# Mutating an antibody Fv against a Bacillaceae DUF5082 protein

Our target is a DUF5082 domain-containing protein from Bacillaceae: MTRAHLQQQYNSMHQQVLSCQAESRSLEEQLEFVREKKEELKSLKNDFKTNKQDATLVDLSISIMQWRGSNYGLYHDEYIRDLVNDKYAKLINDIDHNLDALVTEERRLENKLLDNQGLIGRLRQGLNWITSEIEKLAN

Our starting Fv, numbered sequentially along each chain, is: VH: EVKLVESGGGLVQPGGSLTLSCATSGFSFEYHVMYWVRQTPEKRLEWVAYIQEFENEKYYSDAVKGRFTISRDNAKNTLFLQMSRLKSEDTAVYYCAREFNFAMDYWGQGTSVTVSS VL: DVVMTQTPLSLPVSLGDQASISCRSSQSLLQSDGETYLHWYLQKPGQSPKLLIYKVSNRASGVPDRFSGSGSGTDFTLKISRVEAEDLGVYFCSQTNVNYLTTFGGGTKLEIK

Here is the predicted structure of the unmutated complex.
Amino acid sequence: MTRAHLQQQYNSMHQQVLSCQAESRSLEEQLEFVREKKEELKSLKNDFKTNKQDATLVDLSISIMQWRGSNYGLYHDEYIRDLVNDKYAKLINDIDHNLDALVTEERRLENKLLDNQGLIGRLRQGLNWITSEIEKLAN
Amino acid sequence: EVKLVESGGGLVQPGGSLTLSCATSGFSFEYHVMYWVRQTPEKRLEWVAYIQEFENEKYYSDAVKGRFTISRDNAKNTLFLQMSRLKSEDTAVYYCAREFNFAMDYWGQGTSVTVSS
Amino acid sequence: DVVMTQTPLSLPVSLGDQASISCRSSQSLLQSDGETYLHWYLQKPGQSPKLLIYKVSNRASGVPDRFSGSGSGTDFTLKISRVEAEDLGVYFCSQTNVNYLTTFGGGTKLEIK
């Protein structure tokens, strides 16, 4: 093992460490973004659950006011209630689908980050060994 | 023989600044990750910062982030810690240390920093 | 942050006794590279800390074989088979992750009865 050979091994592994560190920073940013969006969707889902209950109460309130002037209120109440339930169910299903996708992406990013950190650890132990060998030859 | 010698400590008022130095010899300094660690008056050890070989990356504890800057001069085999906006909580003996297997195998003798009004 | 808890805080011994110092972490120290970066240091009176044990059980250069380290996960132990006067001082455990983020235990003072 010559000094020149050890230096080439060092340079190769050192570049891999730098590349892995840059990737780790990118993965951490992506993971933070996914987590933020996951929490935003959870909050939105809760808001829609509250708004569905409130929308039903508003719809009944509107029907009471319209009842003063027409029989349209009875037919309108049934139609509005059915439409709200259908749109609400579809919206909640779409939100749950997106939440499942975000949870899946979160797990994927977490696993890639762990793999990358493991590689960084192994590469850095190799660099420590090569540095020690270079220092022996300098003496 | 691996040798590390810290200097630059002293008495400073709150809000003041100091720069610590760590002169090294006996090893290939530029190839090594280096640490700053401090020991409080209560004798607890606290990691302060580290710097990778060739100044590739620098990291700081939350207690000092934004106030302290770690740096190195590889031509002079010297490690630095620039400290600003010092607080009483920064009162400690400051050590430089060399990385080995993610541990600290050689420590200097330390330099004392006192932040007092 | 990973919290490191050492027990006991003070350990009085007679020369020649066996001593045992415990270090517990708030979370597993097993890293994704398969290693555990749990280290032990001794600070003798009036001196800076010195590395004793690295990566759980590996003795640093020049450390006598009466020192041994063991453990895994969250529980770690430093043992001294026969305490000598030169072993007196404060023992610190530490953990470092692959990003070089280090935390230390609070220390255990080994002293003569």
């Amino acid at each position: 093992m010559t000094r020149a050979h050890l230096q080439q091994q060092y340079n190769s592994m050192h570049q891999q460490v730098l590349s892995c560190q840059a990737e780790s920073r990118s993965l951490e940013e992506q993971l933070e973004f996914v987590r933020e969006k996951k929490e935003e969707l959870k909050s939105l889902k809760n808001d829609f659950k509250t708004n569905k209950q409130d929308a039903t109460l508003v719809d009944l309130s509107i029907s009471i006011m319209q009842w003063r002037g027409s029989n349209y209120g009875l037919y309108h109440d049934e139609y509005i209630r059915d439409l709200v339930n259908d749109k609400y169910a579809k919206l909640i299903n779409d939100i749950d689908h997106n939440l499942d996708a975000l949870v899946t992406e979160e797990r994927r990013l977490e696993n890639k980050l762990l793999d990358n950190q493991g590689l960084i650890g192994r590469l850095r132990q190799g660099l420590n060994w090569i540095t020690s060998e270079i220092e022996k030859l300098a003496n | 023989e691996v040798k590390l010698v810290e200097s630059g400590g002293g008495l400073v008022q709150p809000g003041g600044s100091l720069t610590l130095s760590c002169a090294t010899s006996g090893f290939s300094f530029e190839y090594h990750v280096m640490y700053w660690v401090r020991q409080t008056p209560e004798k607890r050890l606290e990691w302060v910062a580290y710097i990778q070989e060739f100044e590739n990356e620098k990291y700081y504890s939350d207690a000092v982030k934004g106030r302290f800057t770690i740096s190195r001069d590889n031509a002079k085999n010297t490690l630095f810690l620039q400290m600003s906006r010092l607080k009483s909580e920064d009162t400690a003996v400051y050590y430089c240390a060399r990385e080995f297997n993610f541990a600290m195998d050689y420590w200097g003798q330390g330099t004392s920093v006192t932040v007092s009004s | 942050d990973v919290v490191m808890t050492q027990t006991p805080l003070s350990l009085p011994v007679s020369l020649g006794d066996q001593a045992s110092i415990s270090c517990r972490s708030s979370q597993s120290l097993l890293q994704s590279d398969g290693e555990t970066y749990l280290h032990w240091y001794l600070q003798k009176p009036g001196q800076s800390p010195k590395l004793l044990i690295y990566k759980v059980s590996n003795r640093a250069s020049g450390v006598p074989d009466r020192f041994s380290g063991s453990g895994s996960g969250t529980d770690f132990t430093l043992k001294i088979s026969r305490v000598e006067a030169e072993d007196l001082g404060v023992y610190f455990c530490s953990q470092t992750n692959v990003n070089y983020l280090t935390t230390f235990g609070g220390g255990t003072k080994l002293e003569i009865k």

Every structure and binding effect we discuss is computed, and none is measured.

## Round 1: heavy-chain Y31I

The Y31I variant is predicted to bind far less tightly than the incumbent, our best design so far. Heavy-chain Tyr31, in CDR-H1, hydrogen-bonds to the target's Gln7 and rests against Tyr10, Thr131 and Ile134. With isoleucine, no reliable pose emerges. A short, branched side chain presumably cannot span this patch as tyrosine does.

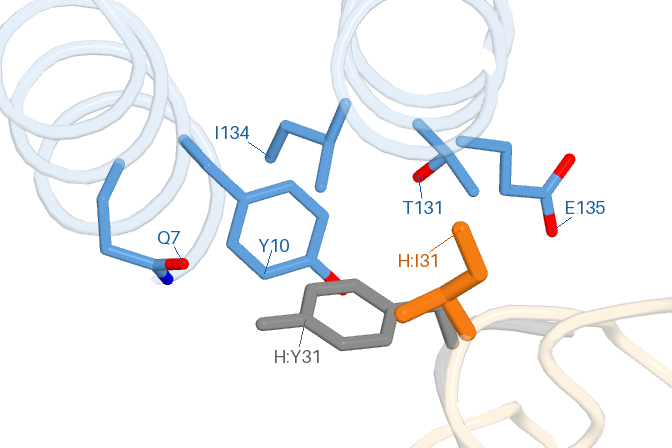
Heavy-chain Y31I overlaid on the incumbent's pose near Gln7, Tyr10, Thr131 and Ile134, with the old side chain gray, the new one orange and target residues blue. Here and below, any dashes link polar atoms that lie close in one sampled model; the discussion ignores those that don't recur across predictions.

## Round 2: heavy-chain F102Y

On a quick look, F102Y seems to hurt predicted binding. Heavy-chain Phe102, in CDR-H3, lies against the target's Arg124, and with tyrosine the binder's placement becomes uncertain. The only addition is a hydroxyl, which may lack room or a hydrogen-bond partner.

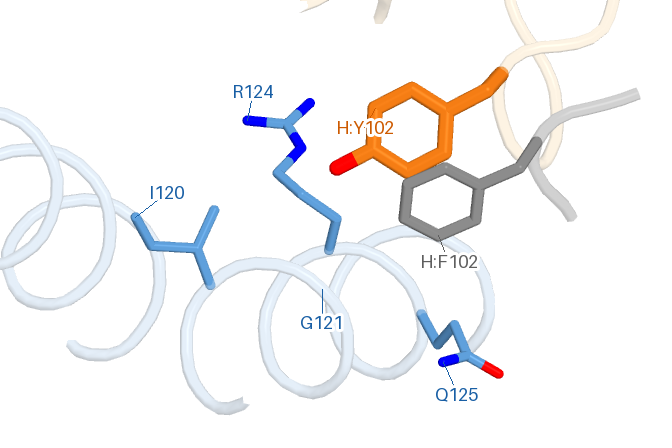
Heavy-chain F102Y with the target's Ile120, Gly121, Arg124 and Gln125.

## Round 3: heavy-chain S28T/Y31F and light-chain D33E

After these three mutations, we expect a large loss in affinity. In the incumbent, heavy-chain Ser28 makes a backbone hydrogen bond to the target's Glu135, heavy-chain Tyr31 bonds to Gln7, and light-chain Asp33 sits against Gly118 and Gly121. Each swap looks conservative, yet the variant has no dependable pose, and we cannot single out a cause.

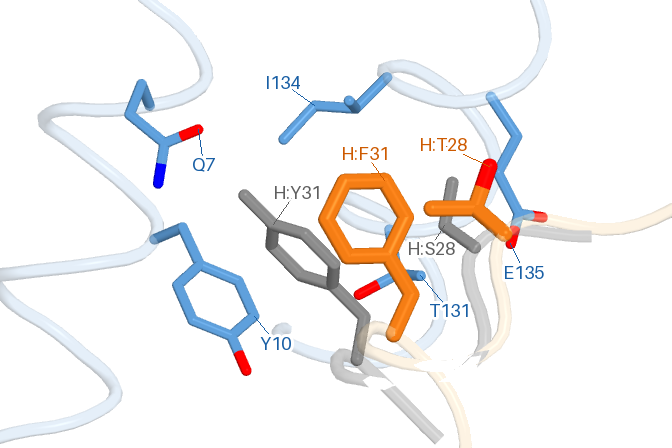
Heavy-chain S28T/Y31F overlaid on the incumbent's pose near Gln7, Tyr10, Thr131, Ile134 and Glu135.

## Round 4: heavy-chain F27L

F27L probably leaves the binder holding on just as tightly, by our prediction. Phenylalanine and leucine at this CDR-H1 position both only graze the target's Glu135, so the ring apparently adds little. Heavy-chain Tyr31 picks up packing against Gln7, but the incumbent stays.

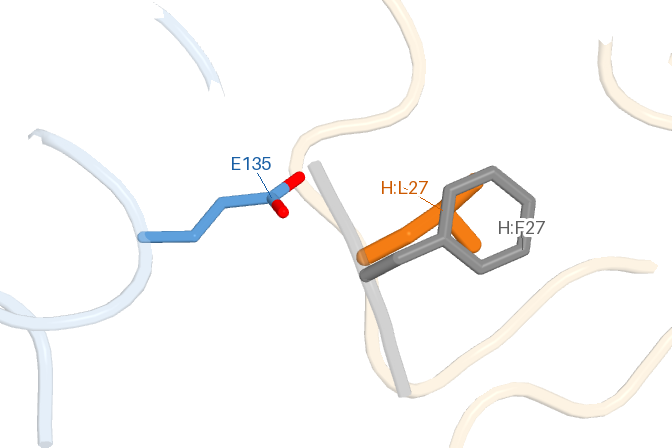
Heavy-chain F27L beside the target's Glu135.

## Round 5: heavy-chain E53L

The E53L variant is modelled to bind much more weakly than the incumbent. Heavy-chain Glu53, in CDR-H2, packs against and hydrogen-bonds to the target's His14 and forms a salt bridge with Arg124. Leucine can make neither polar interaction, which plausibly explains why no clear pose is found.

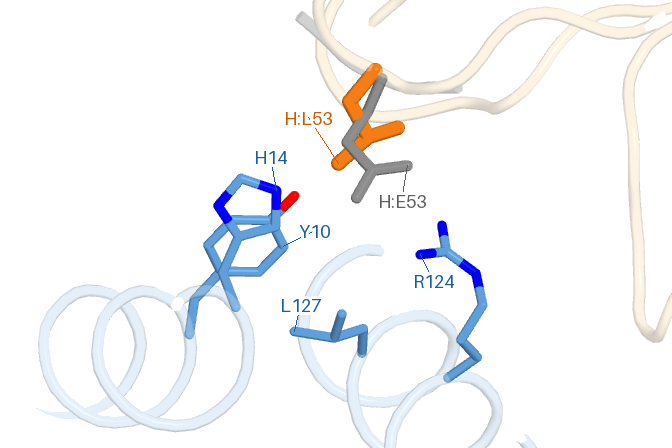
Heavy-chain E53L overlaid on the incumbent's pose near Tyr10, His14, Arg124 and Leu127.

## Round 6: heavy-chain F54A

F54A looks neutral for predicted binding, so we keep the incumbent. Heavy-chain Phe54 leans on the target's Tyr10 and His14, while alanine makes no lasting contact. Elsewhere, heavy-chain Tyr31 gains packing on Gln7 and light-chain Tyr100 loses its packing on Arg124. Notice that a ring can touch the target and still seem dispensable.

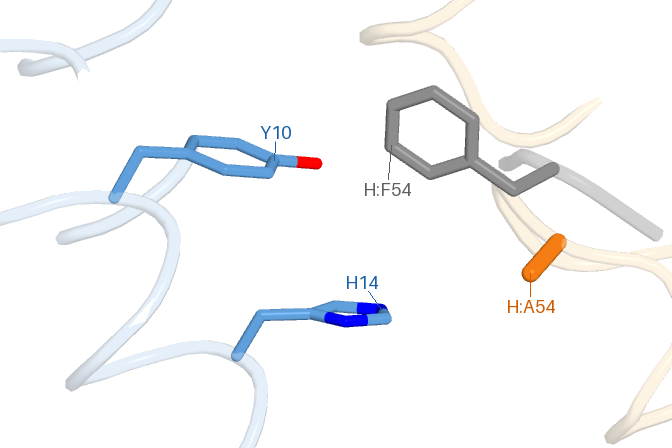
Heavy-chain F54A with the target's Tyr10 and His14.

## Round 7: heavy-chain S28G/F54W/N101T

After S28G/F54W/N101T, computed affinity is level with the incumbent, which stays. On the heavy chain, Gly28 keeps the hydrogen bond to the target's Glu135, since that bond needs only backbone. Trp54 packs on His14 but no longer on Tyr10, and Thr101 brushes Gln125 and Asn128 as asparagine does. Position 54 again appears tolerant.

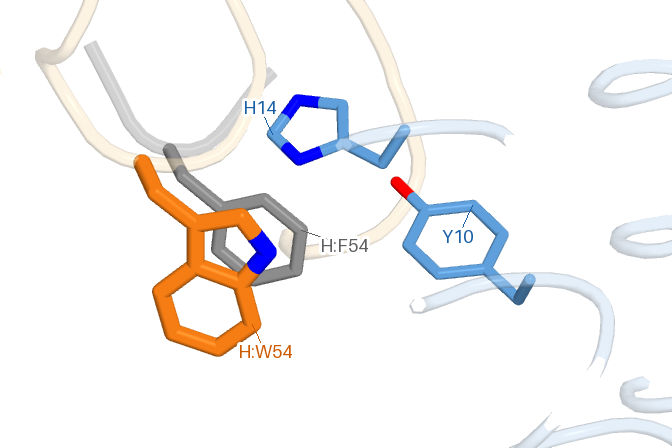
Heavy-chain F54W with the target's Tyr10 and His14.

## Round 8: heavy-chain E53M

E53M likely leaves the binder weaker, with a smaller predicted loss than leucine gives. Methionine cannot replace glutamate's bonds to the target's His14 and Arg124, and the pose is again unresolved. Two hydrophobic substitutions now suggest that this site wants a polar, probably acidic, side chain.

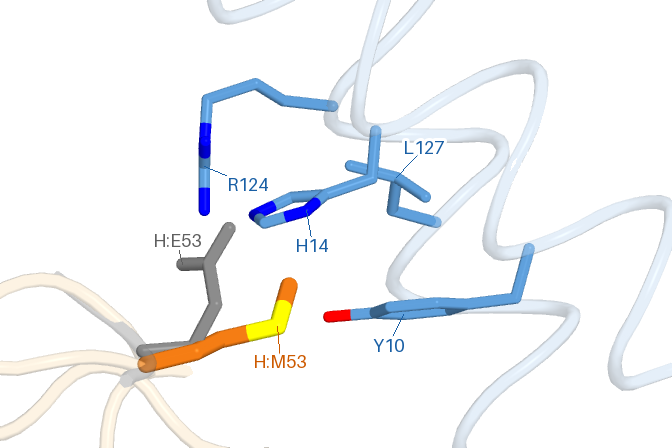
Heavy-chain E53M overlaid on the incumbent's pose near Tyr10, His14, Arg124 and Leu127.

## Round 9: light-chain Y100H

The Y100H variant is predicted to bind about as tightly as the incumbent, and we leave it behind. Light-chain Tyr100, in CDR-L3, both packs on and hydrogen-bonds to the target's Arg124. Histidine keeps only the packing, so that hydrogen bond seems to matter little.

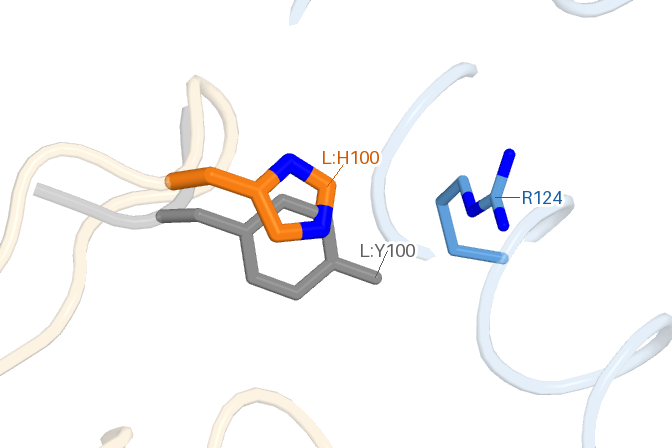
Light-chain Y100H beside the target's Arg124.

## Round 10: heavy-chain Y31W

Y31W appears to damage predicted binding badly. Tyrosine's contacts with the target's Gln7, Tyr10, Thr131 and Ile134 give way to a complex we cannot place with confidence. So being aromatic is not enough, and we infer that tyrosine's particular shape, perhaps with its hydroxyl, matters.

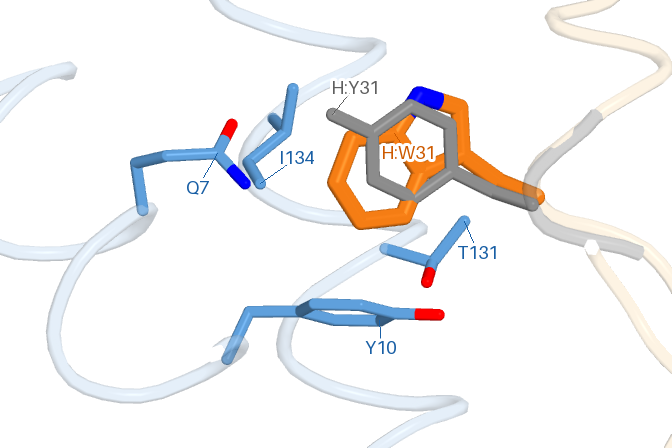
Heavy-chain Y31W overlaid on the incumbent's pose near Gln7, Tyr10, Thr131 and Ile134.

## Round 11: heavy-chain F100Q

After F100Q, the binder shows a predicted gain in affinity and becomes the incumbent. Heavy-chain Phe100, in CDR-H3, has no consistent target contact, whereas glutamine just reaches the target's Asn128. Light-chain Asp33 also gains a hydrogen bond to Gln125. An amide may suit this polar surface better, though the benefit could be indirect.

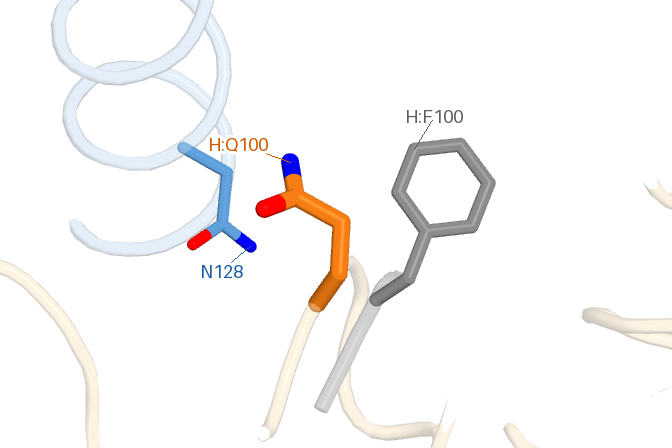
Heavy-chain F100Q beside the target's Asn128.

## Round 12: heavy-chain F27V and light-chain D33G/E35D

These mutations probably leave binding far weaker, according to the prediction, and no trustworthy pose remains. In the incumbent, heavy-chain Phe27 only skims the target's Glu135. Light-chain Asp33 lies on Gly118 and Gly121 and bonds to Gln125, which light-chain Glu35 also packs against. Trimming both CDR-L1 side chains may strip support from Gln125, but none of these mutations is tested alone.

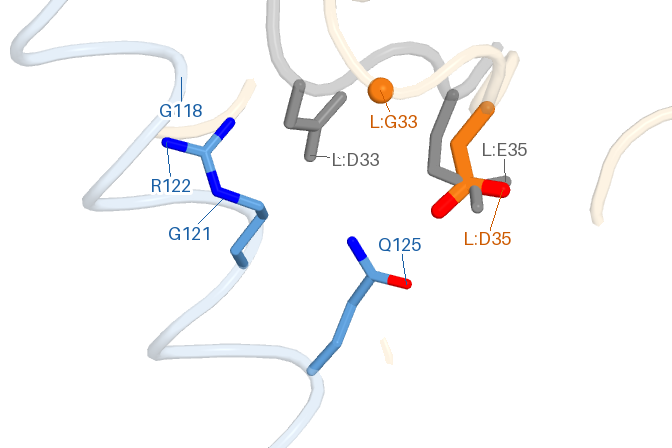
Light-chain D33G/E35D overlaid on the incumbent's pose near Gly118, Gly121, Arg122 and Gln125.

## Round 13: heavy-chain S28D

The S28D variant is computed to bind far less tightly than the incumbent. Heavy-chain Ser28 sits against the target's Glu135 and bonds to it through the backbone, while the aspartate variant has no settled pose. In this arrangement, two neighboring negative charges may repel each other.

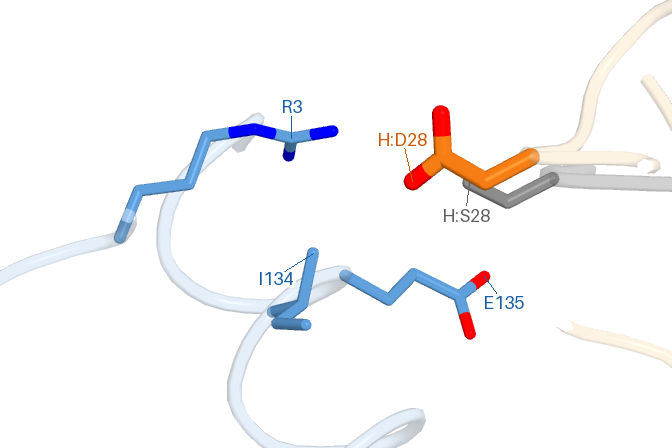
Heavy-chain S28D with the target's Arg3, Ile134 and Glu135.

## Round 14: heavy-chain S28D/E99H and light-chain S32A

This combination seems to help predicted binding, and it becomes the incumbent. Heavy-chain Asp28 now forms a salt bridge with the target's Arg3, replacing serine's contacts with Glu135. Heavy-chain His99 only grazes Asn128, as Glu99 does by this stage. Light-chain Ala32 packs on Gln117, giving up serine's packing on Leu114 and its bonds to the backbone of Leu114 and Gly118.

The neighbors rearrange too. Heavy-chain Tyr31 leaves Thr131 and Ile134, gaining packing on Gln7 and a backbone hydrogen bond to Tyr10. Heavy-chain His32 loses its packing on Thr131, and heavy-chain Phe54 gains packing on His14.

How can S28D belong to this gain after the previous round? Perhaps the accompanying mutations let CDR-H1 shift so that aspartate meets a positive partner. We cannot divide the credit among them.

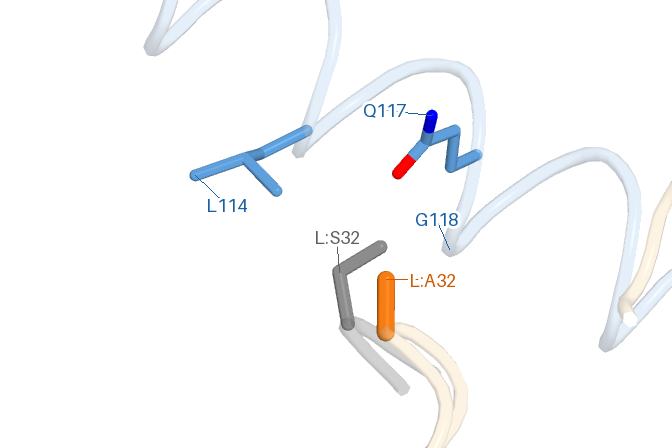
Light-chain S32A with the target's Leu114, Gln117 and Gly118.

## Round 15: light-chain N99W

After N99W, expected affinity falls sharply. Light-chain Asn99, in CDR-L3, makes only glancing contact with the target's Ile120 and Arg124, and tryptophan yields no convincing pose. Light contact need not mean spare room: the large ring may crowd the target or distort the loop.

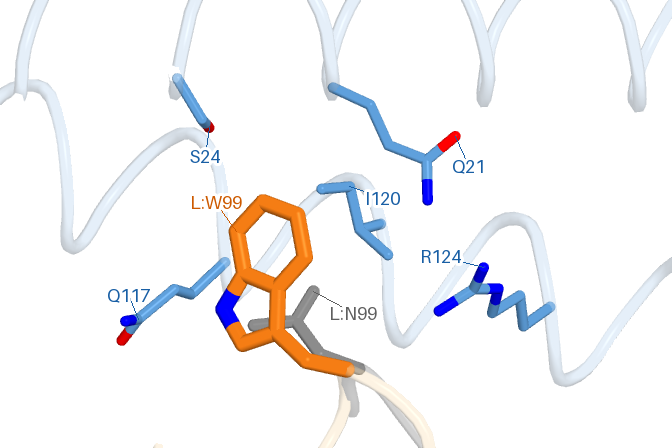
Light-chain N99W overlaid on the incumbent's pose near Gln21, Ser24, Gln117, Ile120 and Arg124.

## Round 16: heavy-chain Y31M

Y31M probably leaves the binder much weaker, as modelled. Heavy-chain Tyr31 now packs on the target's Gln7 and Tyr10, with a backbone hydrogen bond to Tyr10. Methionine could in principle keep that bond, yet the pose becomes unreliable, which points again to the tyrosine side chain.

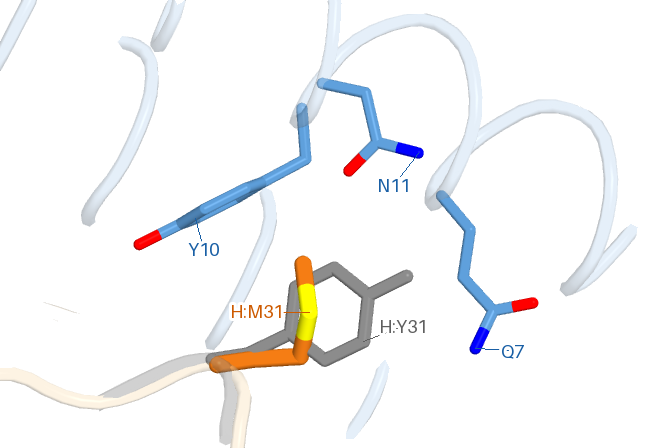
Heavy-chain Y31M overlaid on the incumbent's pose near Gln7, Tyr10 and Asn11.

## Round 17: heavy-chain H99L

The H99L variant is predicted to bind more tightly and takes over as incumbent. Leucine, like histidine, hardly meets the target's Asn128, so its own contact does not explain the gain. Heavy-chain His32 regains packing on Thr131, and Asn128 gains hydrogen bonds from the heavy-chain Asn101 backbone and light-chain Tyr100. Heavy-chain Gln52 loses a bond to Arg124. Leucine may help by repositioning the surrounding loops.

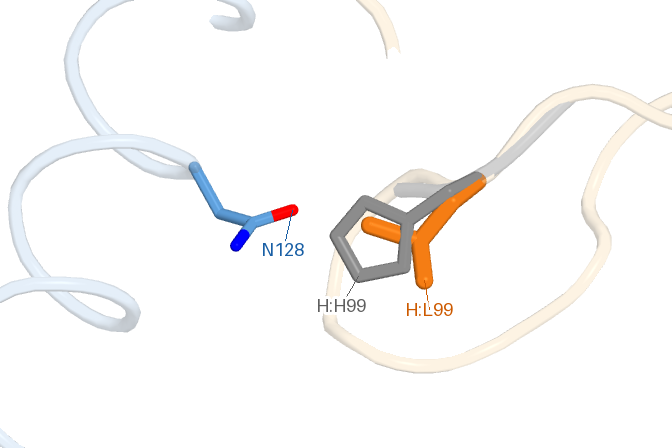
Heavy-chain H99L beside the target's Asn128.

## What the predictions favor

Our best design carries heavy-chain S28D/E99L/F100Q and light-chain S32A. It is predicted to bind far better than the starting Fv, with moderate confidence in its interface.

Here is its sequence: VH: EVKLVESGGGLVQPGGSLTLSCATSGFDFEYHVMYWVRQTPEKRLEWVAYIQEFENEKYYSDAVKGRFTISRDNAKNTLFLQMSRLKSEDTAVYYCARLQNFAMDYWGQGTSVTVSS VL: DVVMTQTPLSLPVSLGDQASISCRSSQSLLQADGETYLHWYLQKPGQSPKLLIYKVSNRASGVPDRFSGSGSGTDFTLKISRVEAEDLGVYFCSQTNVNYLTTFGGGTKLEIK

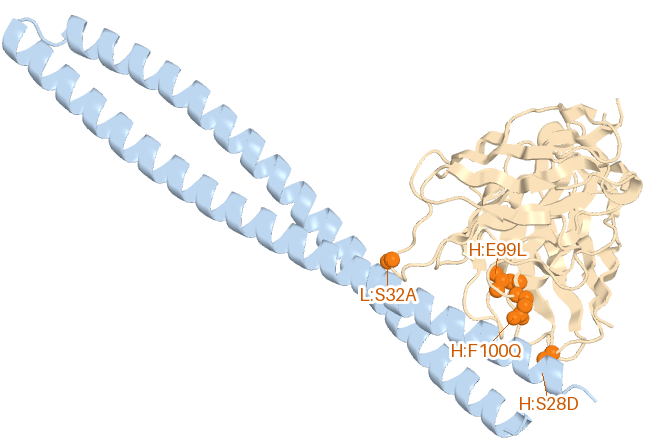
The final complex, with the target pale blue, the binder pale orange and side chains that differ from the start as orange spheres.

So what does this helical target want? Along its N-terminal stretch, the predictions favor tyrosine at heavy-chain 31, against the target's Gln7 and Tyr10, and glutamate at heavy-chain 53, which ends up hydrogen-bonded to Tyr10 and His14. Heavy-chain Gln52, Asn56 and Glu57 add polar contacts to Gln21, His14 and Arg25, respectively, though we never vary them. Aspartate at heavy-chain 28 pairs with Arg3, but is favored only alongside other mutations.

Along the C-terminal stretch, they favor rings against the target's Arg124: phenylalanine at heavy-chain 102, and tyrosine or histidine at light-chain 100. Polar partners surround them, with light-chain Asp33 and Tyr37 bonding to Gln125 and heavy-chain Arg98 pairing with Glu135. Glutamine is favored at heavy-chain 100, where it finally bonds to Thr131 and the Asn128 backbone, with leucine beside it at 99. Heavy-chain 27 accepts leucine, and heavy-chain 54 tolerates very different sizes.

The predictions advise against replacing heavy-chain Tyr31, making heavy-chain 53 hydrophobic, adding a hydroxyl to heavy-chain Phe102, introducing heavy-chain S28D alone, or putting tryptophan at light-chain 99.